The target was SecB, a protein-export chaperone from Lactobacillales. The site ran along an exposed β-strand edge, taking in the adjoining sheet face and a partly hydrophobic patch contributed by helices.

Target sequence: MTKENEQPVIYFQAYKIEKFSYIKKDNSKNTDSDEKKEEPFRISVSPGYDETNSRAVIEVHVIFNNDDISVDIAVNGYFDLVDGKTENFEKYLVINGTAILFPYIRSMVSMLTSLDNEHAILLPTINTKNLWNNKDK

Starting minibinder, 73 residues: GVSKEEFERNIKLARDFAGDRSAVALYRIKKNKVEAVVLTKDVERYELDSVEEARELARKIGGVFFTTYEFNL

Folding the sequences together gives this model.
């Protein structure tokens, strides 16, 4: 057996912010009526690939809400595929692609909130292998 | 599982990525059924028996394959 399994399956080429929404909540002045019940933390992961042209994209869409902020961010990552014949690019995009992109999203939130608040707000850690293992639930 | 908003994002992503090519985007996965969308110049919806069937459809039409997974954490 050769050492072909040491080569990367996907190569990260670029990313692009598709949506960036940040809202600072201010409950000290107005009572928000009970419009409430926002999703605390949702991640949507959308892999896509084109075997013919050896290209792939993944969108990671994060919605995060707590008492202080509301965040809605979508980022696209663009990748090249090795050999164009791998059977399971979807798995690599979901696990590795999300792991590559999520730190950018976390950093965007922490930098913005550190400027706008006394303390930076950090998105929770995620385990992208667990995302893949739970994709069919 | 996929919300309407995430489905619409997946459609937009697939169109932007595919350009002139056809794409297959998954709309809903429940049990053993997959609702697939084929994007040519129109939007056509199909009910398929599996994700693998949707991958083969994308290959057969010379398109790209897309899906979406949604996680509440």
């Amino acid at each position: 057996m050769t050492k072909e399994n040491e080569q990367p399956v996907i190569y990260f080429q670029a990313y692009k912010i598709e949506k960036f929404s940040y809202i600072k909540k201010d409950n000290s002045k107005n009572t928000d009526s009970d419009e409430k019940k926002e999703e605390p933390f949702r991640i949507s992961v959308s892999p896509g690939y084109d075997e013919t042209n050896s290209r792939a994209v993944i969108e990671v869409h994060v919605i995060f809400n707590n008492d202080d902020i509301s965040v809605d961010i979508a980022v696209n990552g663009y990748f090249d595929l090795v050999d164009g014949k791998t059977e399971n690019f979807e798995k690599y995009l979901v696990i590795n692609g999300t792991a590559i992109l999520f730190p950018y999203i976390r950093s965007m939130v922490s930098m913005l909130t550190s400027l706008d608040n006394e303390h930076a707000i950090l998105l929770p850690t995620i385990n992208t292998k667990n995302l893949w293992n739970n994709k069919d639930k | 599982g996929v919300s309407k908003e995430e489905f619409e994002r997946n459609i937009k992503l697939a169109r932007d990525f595919a350009g002139d090519r056809s794409a297959v985007a998954l709309y809903r996965i429940k049990k053993n059924k997959v609702e697939a969308v084929v994007l040519t110049k129109d939007v056509e919806r199909y009910e398929l028996d599996s994700v693998e069937e949707a991958r083969e459809l994308a290959r057969k039409i010379g398109g790209v394959f897309f899906t979406t997974y949604e996680f509440n954490l």

All structures and binding effects described here were computed, not measured.

At the start, binder Phe65, Thr67, Tyr69, Phe71 and Leu73 made backbone hydrogen bonds to target Tyr49, Pro47, Val45, Ile43 and Phe41, respectively, extending the sheet. Binder Leu13 and Phe17, on the first helix, joined Phe66 around target Val57. Each trial modified the best design so far, the parent, and only improvements were carried forward.

Trial 1 combined p.Gly62Asn and p.Thr68Val, and the bottom line was improved predicted binding. Binder Gly62, in a loop, had no persistent partner, whereas asparagine reached target Thr52 with a hydrogen bond. In another loop, binder residue 68 traded its hydrogen bond to target Ser46 for packing against it. The new amide contact was a plausible source of the gain, though neither substitution was tested alone. Both entered the parent.

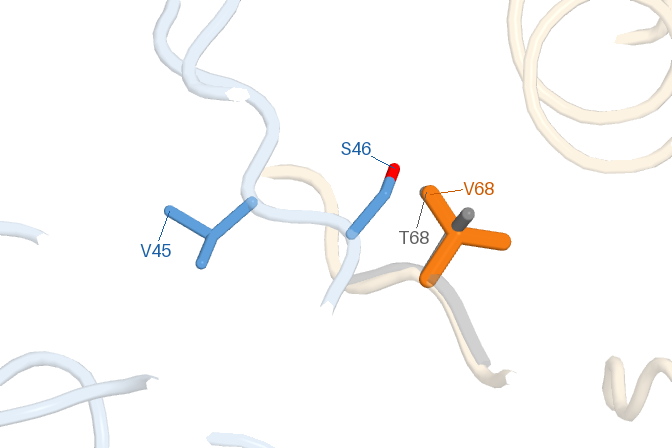
The p.Thr68Val substitution beside target Val45 and Ser46, with the old side chain gray, the new one orange and target residues blue. These views use one predicted model apiece and draw its polar contacts as dashes; a bond that most other predictions lack is treated as absent in the text.

When the binder took on p.Arg21Trp and p.Arg28His in trial 2, its predicted engagement was impaired. Binder Arg21 had reached from a loop to form a salt bridge with target Asp50 and a hydrogen bond with Thr52; tryptophan merely lay against the aspartate. Binder position 28 had no lasting contact either way, so the lost charge pairing seemed the likelier cause.

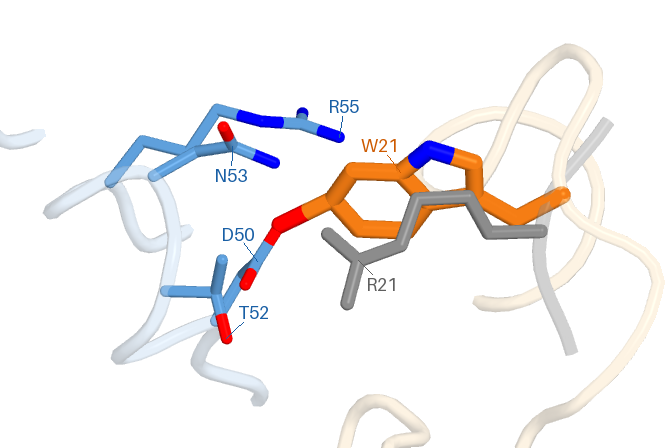
The p.Arg21Trp substitution with target Asp50, Thr52, Asn53 and Arg55.

In trial 3, p.Val64Gly and p.Phe71Tyr rendered the binder far less potent in modelled binding. Glycine nearly abolished the binder's packing against target Asp50 from position 64. Binder residue 71 switched its backbone partner from target Ile43 to Val45, and its ring moved against target Pro47, Val94 and Trp132. This looked like a slip in strand register, perhaps encouraged by a flexible glycine in the preceding strand.

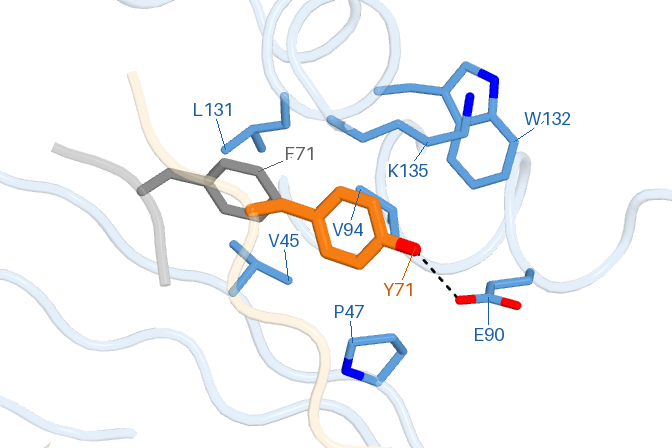
The p.Phe71Tyr substitution, with the old binder laid onto the new pose, near target Val45, Pro47, Val94, Leu131 and Trp132.

With p.Asn62Arg and p.Glu70His in trial 4, the complex was expected to form less readily. Binder Arg62 did not keep the hydrogen bond to target Thr52. On the binder's last strand, His70 gave up the salt bridge to target Arg42 and bonded to target Ser44, while binder Glu6 lost its hold on target His61. The penalty may have been shared among these polar contacts.

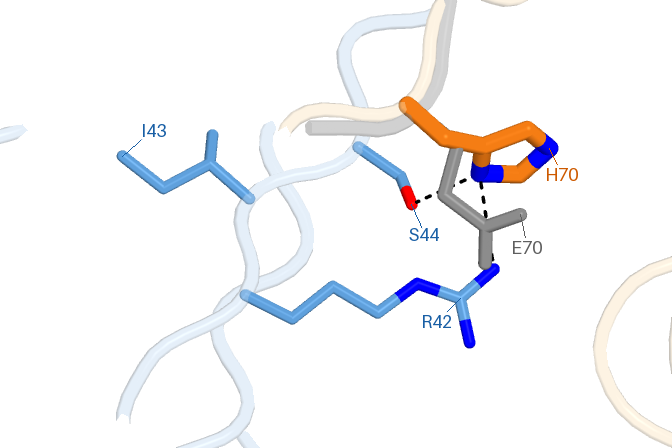
The p.Glu70His substitution with target Arg42, Ile43 and Ser44.

The p.Leu13Ala and p.Arg28Ala variant of trial 5 was a weaker predicted binder than the parent. Binder Leu13 had rested on target Val57, which alanine was too short to reach. Since binder position 28 again made no contact, thinner hydrophobic cover over the sheet was the natural reading.

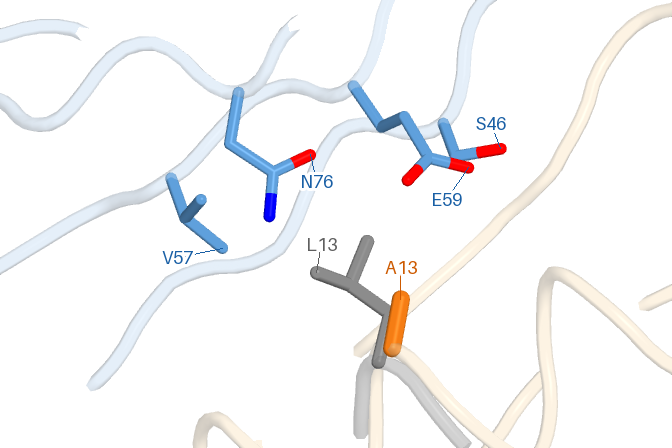
The p.Leu13Ala substitution with target Ser46, Val57, Glu59 and Asn76.

For p.Leu13Phe and p.Phe17Val in trial 6, the verdict was much poorer computed binding. Binder Phe13 spread across target Ser46, Val57, Ile58, Glu59 and Asn76. Binder Val17, however, kept only target Val57, where the ring had also covered Tyr49, Asp50, Arg55 and Ala56. An aromatic one helical turn away apparently could not stand in for the original, and may itself have crowded the interface.

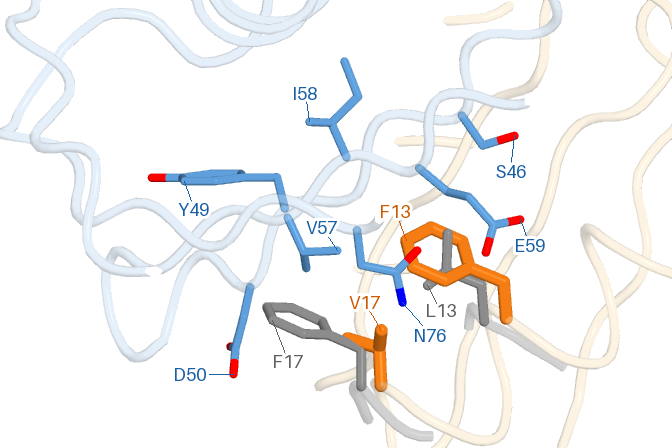
The p.Leu13Phe and p.Phe17Val substitutions with target Ser46, Tyr49, Asp50, Val57 and Glu59.

Trial 7 gave the binder p.Glu6Ala, p.Asn62His and p.Phe66Tyr, and engagement was predicted to suffer. Alanine removed the first helix's hydrogen bonds to target Ser44 and His61, and histidine lost the one to target Thr52. Binder Tyr66 retained the phenylalanine's contacts and added target Ser46, although binder Leu13 moved off target Val57. Either the missing bonds or the rearranged packing could have been responsible.

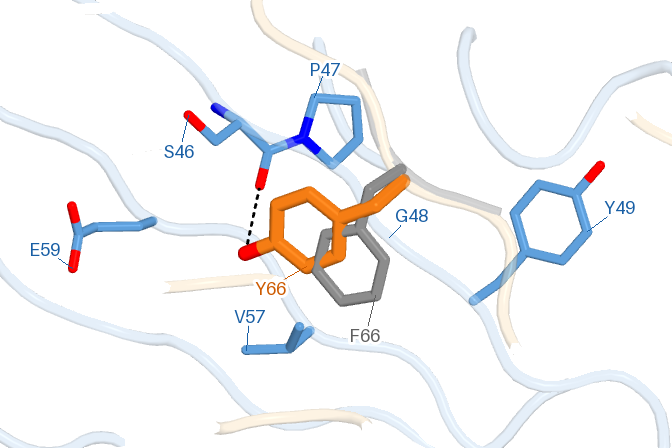
The p.Phe66Tyr substitution with target Ser46, Pro47, Gly48 and Val57.

In trial 8, p.Asp16Glu, p.Val64Ala and p.Phe71Tyr made the binder more potent in predicted binding. This time binder Tyr71 stayed in register with target Ile43, kept its packing against target Leu131 and Lys135, and added a hydrogen bond to the Leu131 backbone. Binder Ala64 still touched target Asp50, while binder Glu16 came near target Glu18, hardly an obvious benefit. The contrast with trial 3 cast suspicion on the glycine there, without showing which substitution helped here. All three joined the parent.

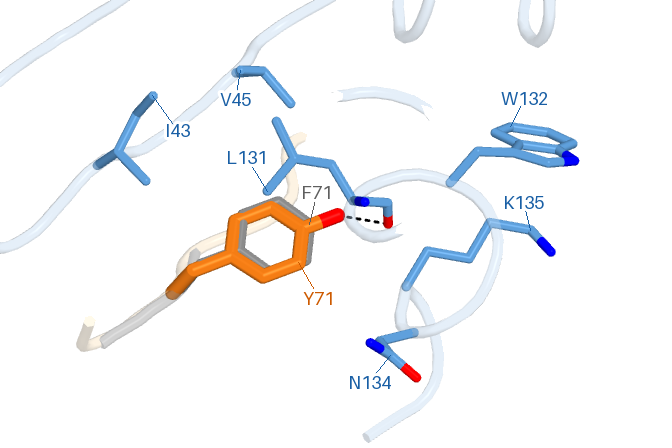
The p.Phe71Tyr substitution with target Ile43, Val45, Leu131 and Lys135.

After p.Phe66Leu and p.Thr67Phe in trial 9, the complex was expected to form far less readily. Binder Leu66 touched target Gly48 but no longer Val57, and binder Phe67 added contact with target Tyr49. The pose shifted, and binder Tyr69 lost its backbone bond to target Val45. Removing bulk at one position while adding it at the next probably disturbed the strand pairing.

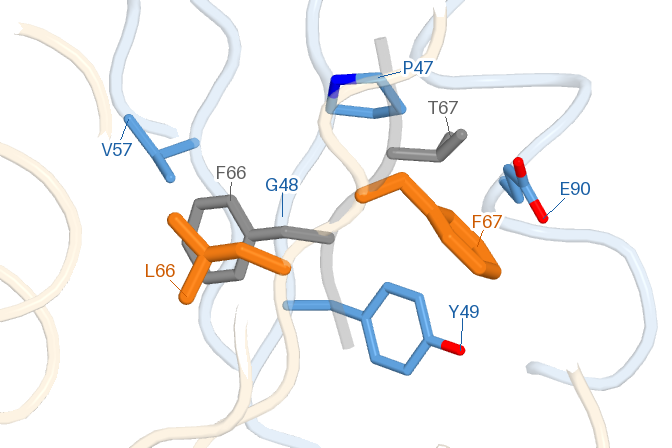
The p.Thr67Phe and p.Phe66Leu substitutions with target Pro47, Gly48, Tyr49, Val57 and Glu90.

The trial 10 variant, carrying p.Asn10Ser and p.Ala25Val, was a stronger predicted binder than the parent, and replaced it. Binder residue 10, on the first helix, only grazed target Ser46 before and after, and residue 25, on the binder's first strand, made no lasting contact. The contacts did not explain the gain; an effect on the binder's own fold was possible.

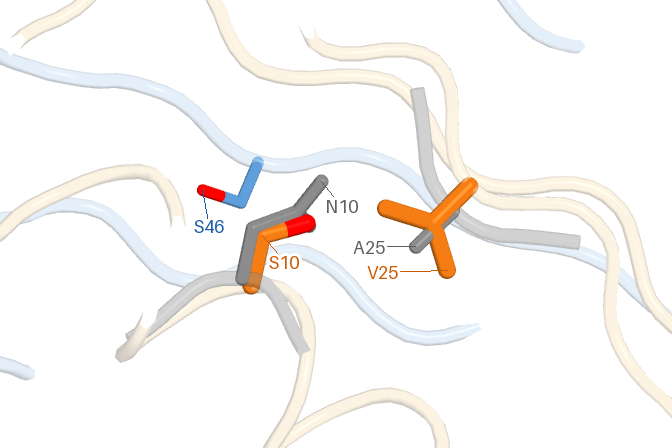
The p.Asn10Ser and p.Ala25Val substitutions with target Ser46.

The upshot of p.Glu6Asn and p.Asn72Ser in trial 11 was essentially unaffected predicted binding. Binder Asn6 kept the hydrogen bond to target His61 but not to Ser44. Binder Ser72 only brushed target Arg42, which also lost its salt bridge to binder Glu70. These contacts seemed dispensable, unless a new bond from the backbone of binder Tyr69 to target Ser44 compensated.

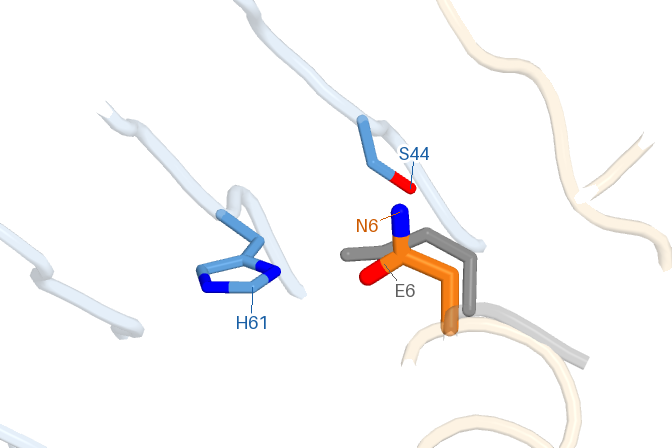
The p.Glu6Asn substitution with target Ser44 and His61.

When the binder acquired p.Lys60Glu and p.Thr67Val in trial 12, its modelled engagement was preserved. Position 60, on the binder's second helix, had no target partner with either charge. Binder Val67 lost the threonine's contacts with target Glu90 but kept the backbone bond to target Pro47, suggesting that a small β-branched residue served without the hydroxyl.

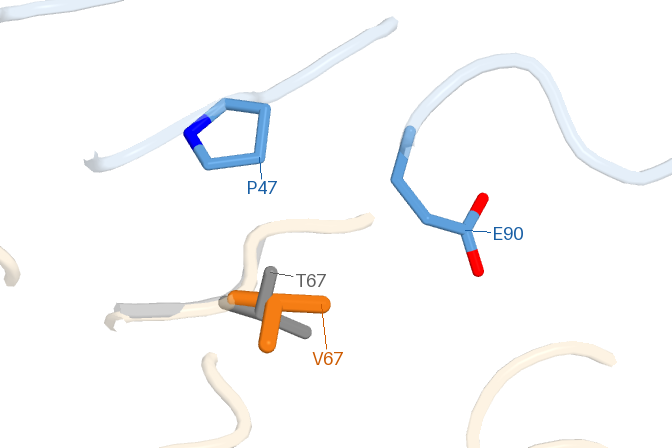
The p.Thr67Val substitution with target Pro47 and Glu90.

In trial 13, p.Thr67Val and p.Tyr71Phe left the binder about as potent in computed binding. Binder Val67 behaved as before. Binder Phe71 gave up the hydrogen bond to target Leu131 but still packed against it, along with target Ile43, Val45 and Lys135. The ring therefore seemed to matter more than its hydroxyl, a caution against crediting trial 8 to that bond.

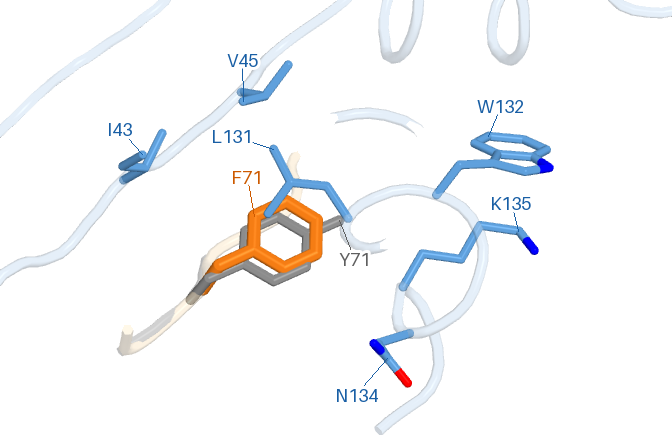
The p.Tyr71Phe substitution with target Ile43, Val45, Leu131 and Lys135.

With p.Phe66Ser and p.Val68Phe in trial 14, the complex was predicted to form much less readily. Binder Ser66 bonded to the backbone of target Pro47, but the ring's packing across target Pro47, Gly48 and Val57 was gone. Binder Phe68, for all its size, met only target Ser46, as valine had. Together with trial 9, this pointed to a need for the ring at binder position 66, though neither trial isolated it.

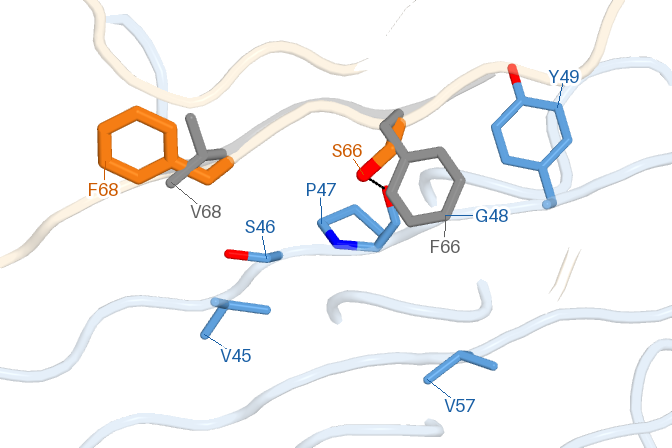
The p.Phe66Ser and p.Val68Phe substitutions with target Ser46, Pro47, Gly48 and Val57.

The p.Arg9Trp and p.Phe65Tyr variant of trial 15 was little different from the parent in predicted binding. Binder Arg9 had paired with target Glu59 while sitting near the like charge of target Lys19. Tryptophan lay against both and target Ala74, and hydrogen-bonded to the glutamate, apparently an even exchange. Binder Tyr65 kept the same backbone bond and packing with target Tyr49.

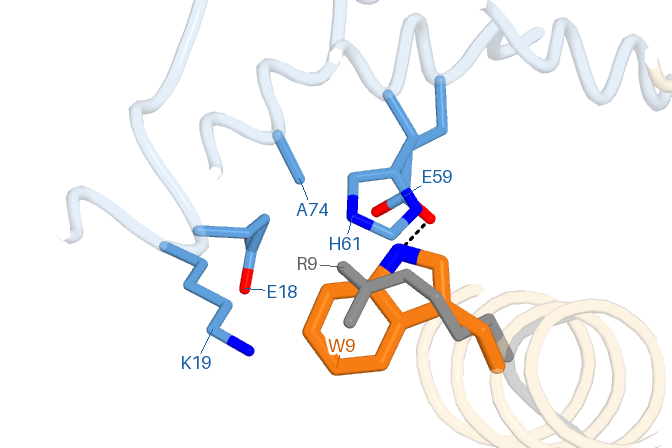
The p.Arg9Trp substitution with target Lys19, Glu59, His61 and Ala74.

For p.Glu6Asp and p.Arg59Lys in trial 16, the bottom line was roughly unchanged modelled binding. Binder Asp6, though shorter, still bonded to target Ser44 and His61. On the binder's second helix, Lys59 lost the arginine's salt bridges to target Glu51 and Glu87. These may have contributed little, or been offset by a new bridge from binder Glu5 to target Lys19.

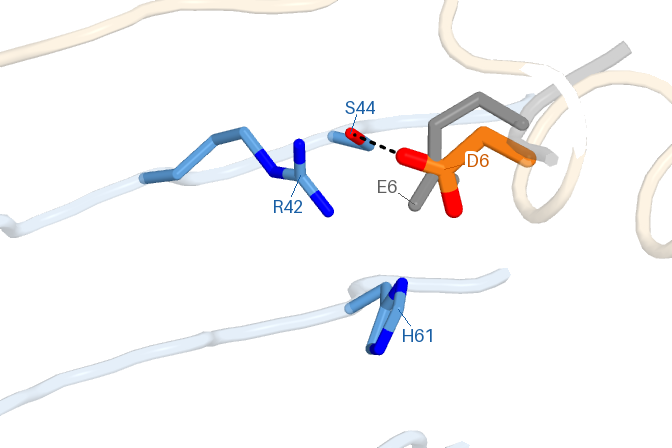
The p.Glu6Asp substitution with target Arg42, Ser44 and His61.

When the binder took on p.Glu5Gly, p.Glu6Arg and p.Glu70Pro in trial 17, its predicted engagement was impaired. Glycine removed a like charge near target Asp72, binder Arg6 left target Ser44 and His61 for Ser46, and proline ended the salt bridge to target Arg42. Glycine tends to destabilize helices and proline strands, so the cost may have lain partly in the binder's backbone.

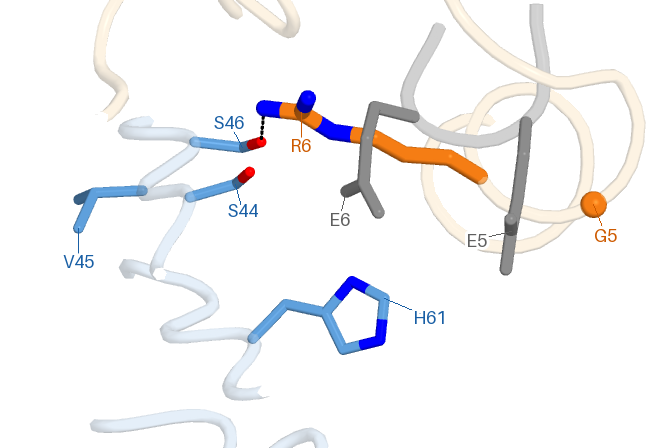
The p.Glu6Arg and p.Glu5Gly substitutions with target Ser44, Val45, Ser46 and His61.

The best design was that of trial 10, carrying p.Asn10Ser, p.Asp16Glu, p.Ala25Val, p.Gly62Asn, p.Val64Ala, p.Thr68Val and p.Phe71Tyr. It was predicted to bind far better than the starting design, with a confidently modelled interface.

Final sequence: GVSKEEFERSIKLAREFAGDRSAVVLYRIKKNKVEAVVLTKDVERYELDSVEEARELARKINGAFFTVYEYNL

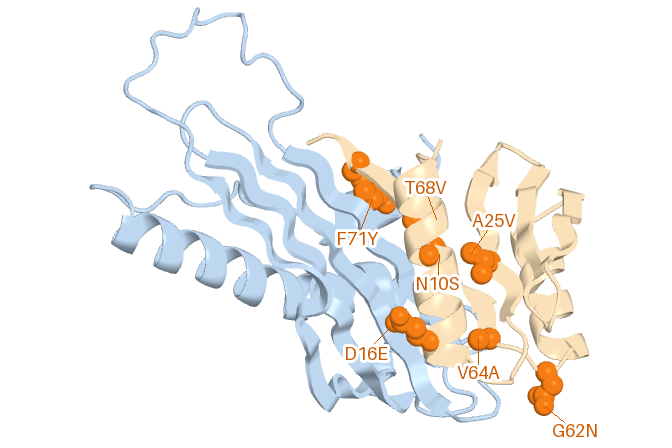
The whole final complex, with the target pale blue, the binder pale orange and side chains that differ from the start as orange spheres.

The predictions favored a binder whose residues 65 to 73 paired in register with the target strand from Tyr49 back to Phe41. They favored hydrophobic cover over target Val57 from binder Leu13, Phe17 and Phe66, and either phenylalanine or tyrosine at binder position 71 against target Ile43 and Leu131. Around that core, they preferred binder Arg21 at target Asp50, binder Asn62 at target Thr52, and glutamate, aspartate or asparagine at binder position 6 to reach target His61. The binder tolerated threonine or valine at 67, arginine or tryptophan at 9, and phenylalanine or tyrosine at 65. With the caveat that substitutions always came in groups, the predictions argued against shrinking the binder's hydrophobic anchors, placing bulky rings at its positions 67 and 68, or introducing glycine or proline into its interface helix and strands.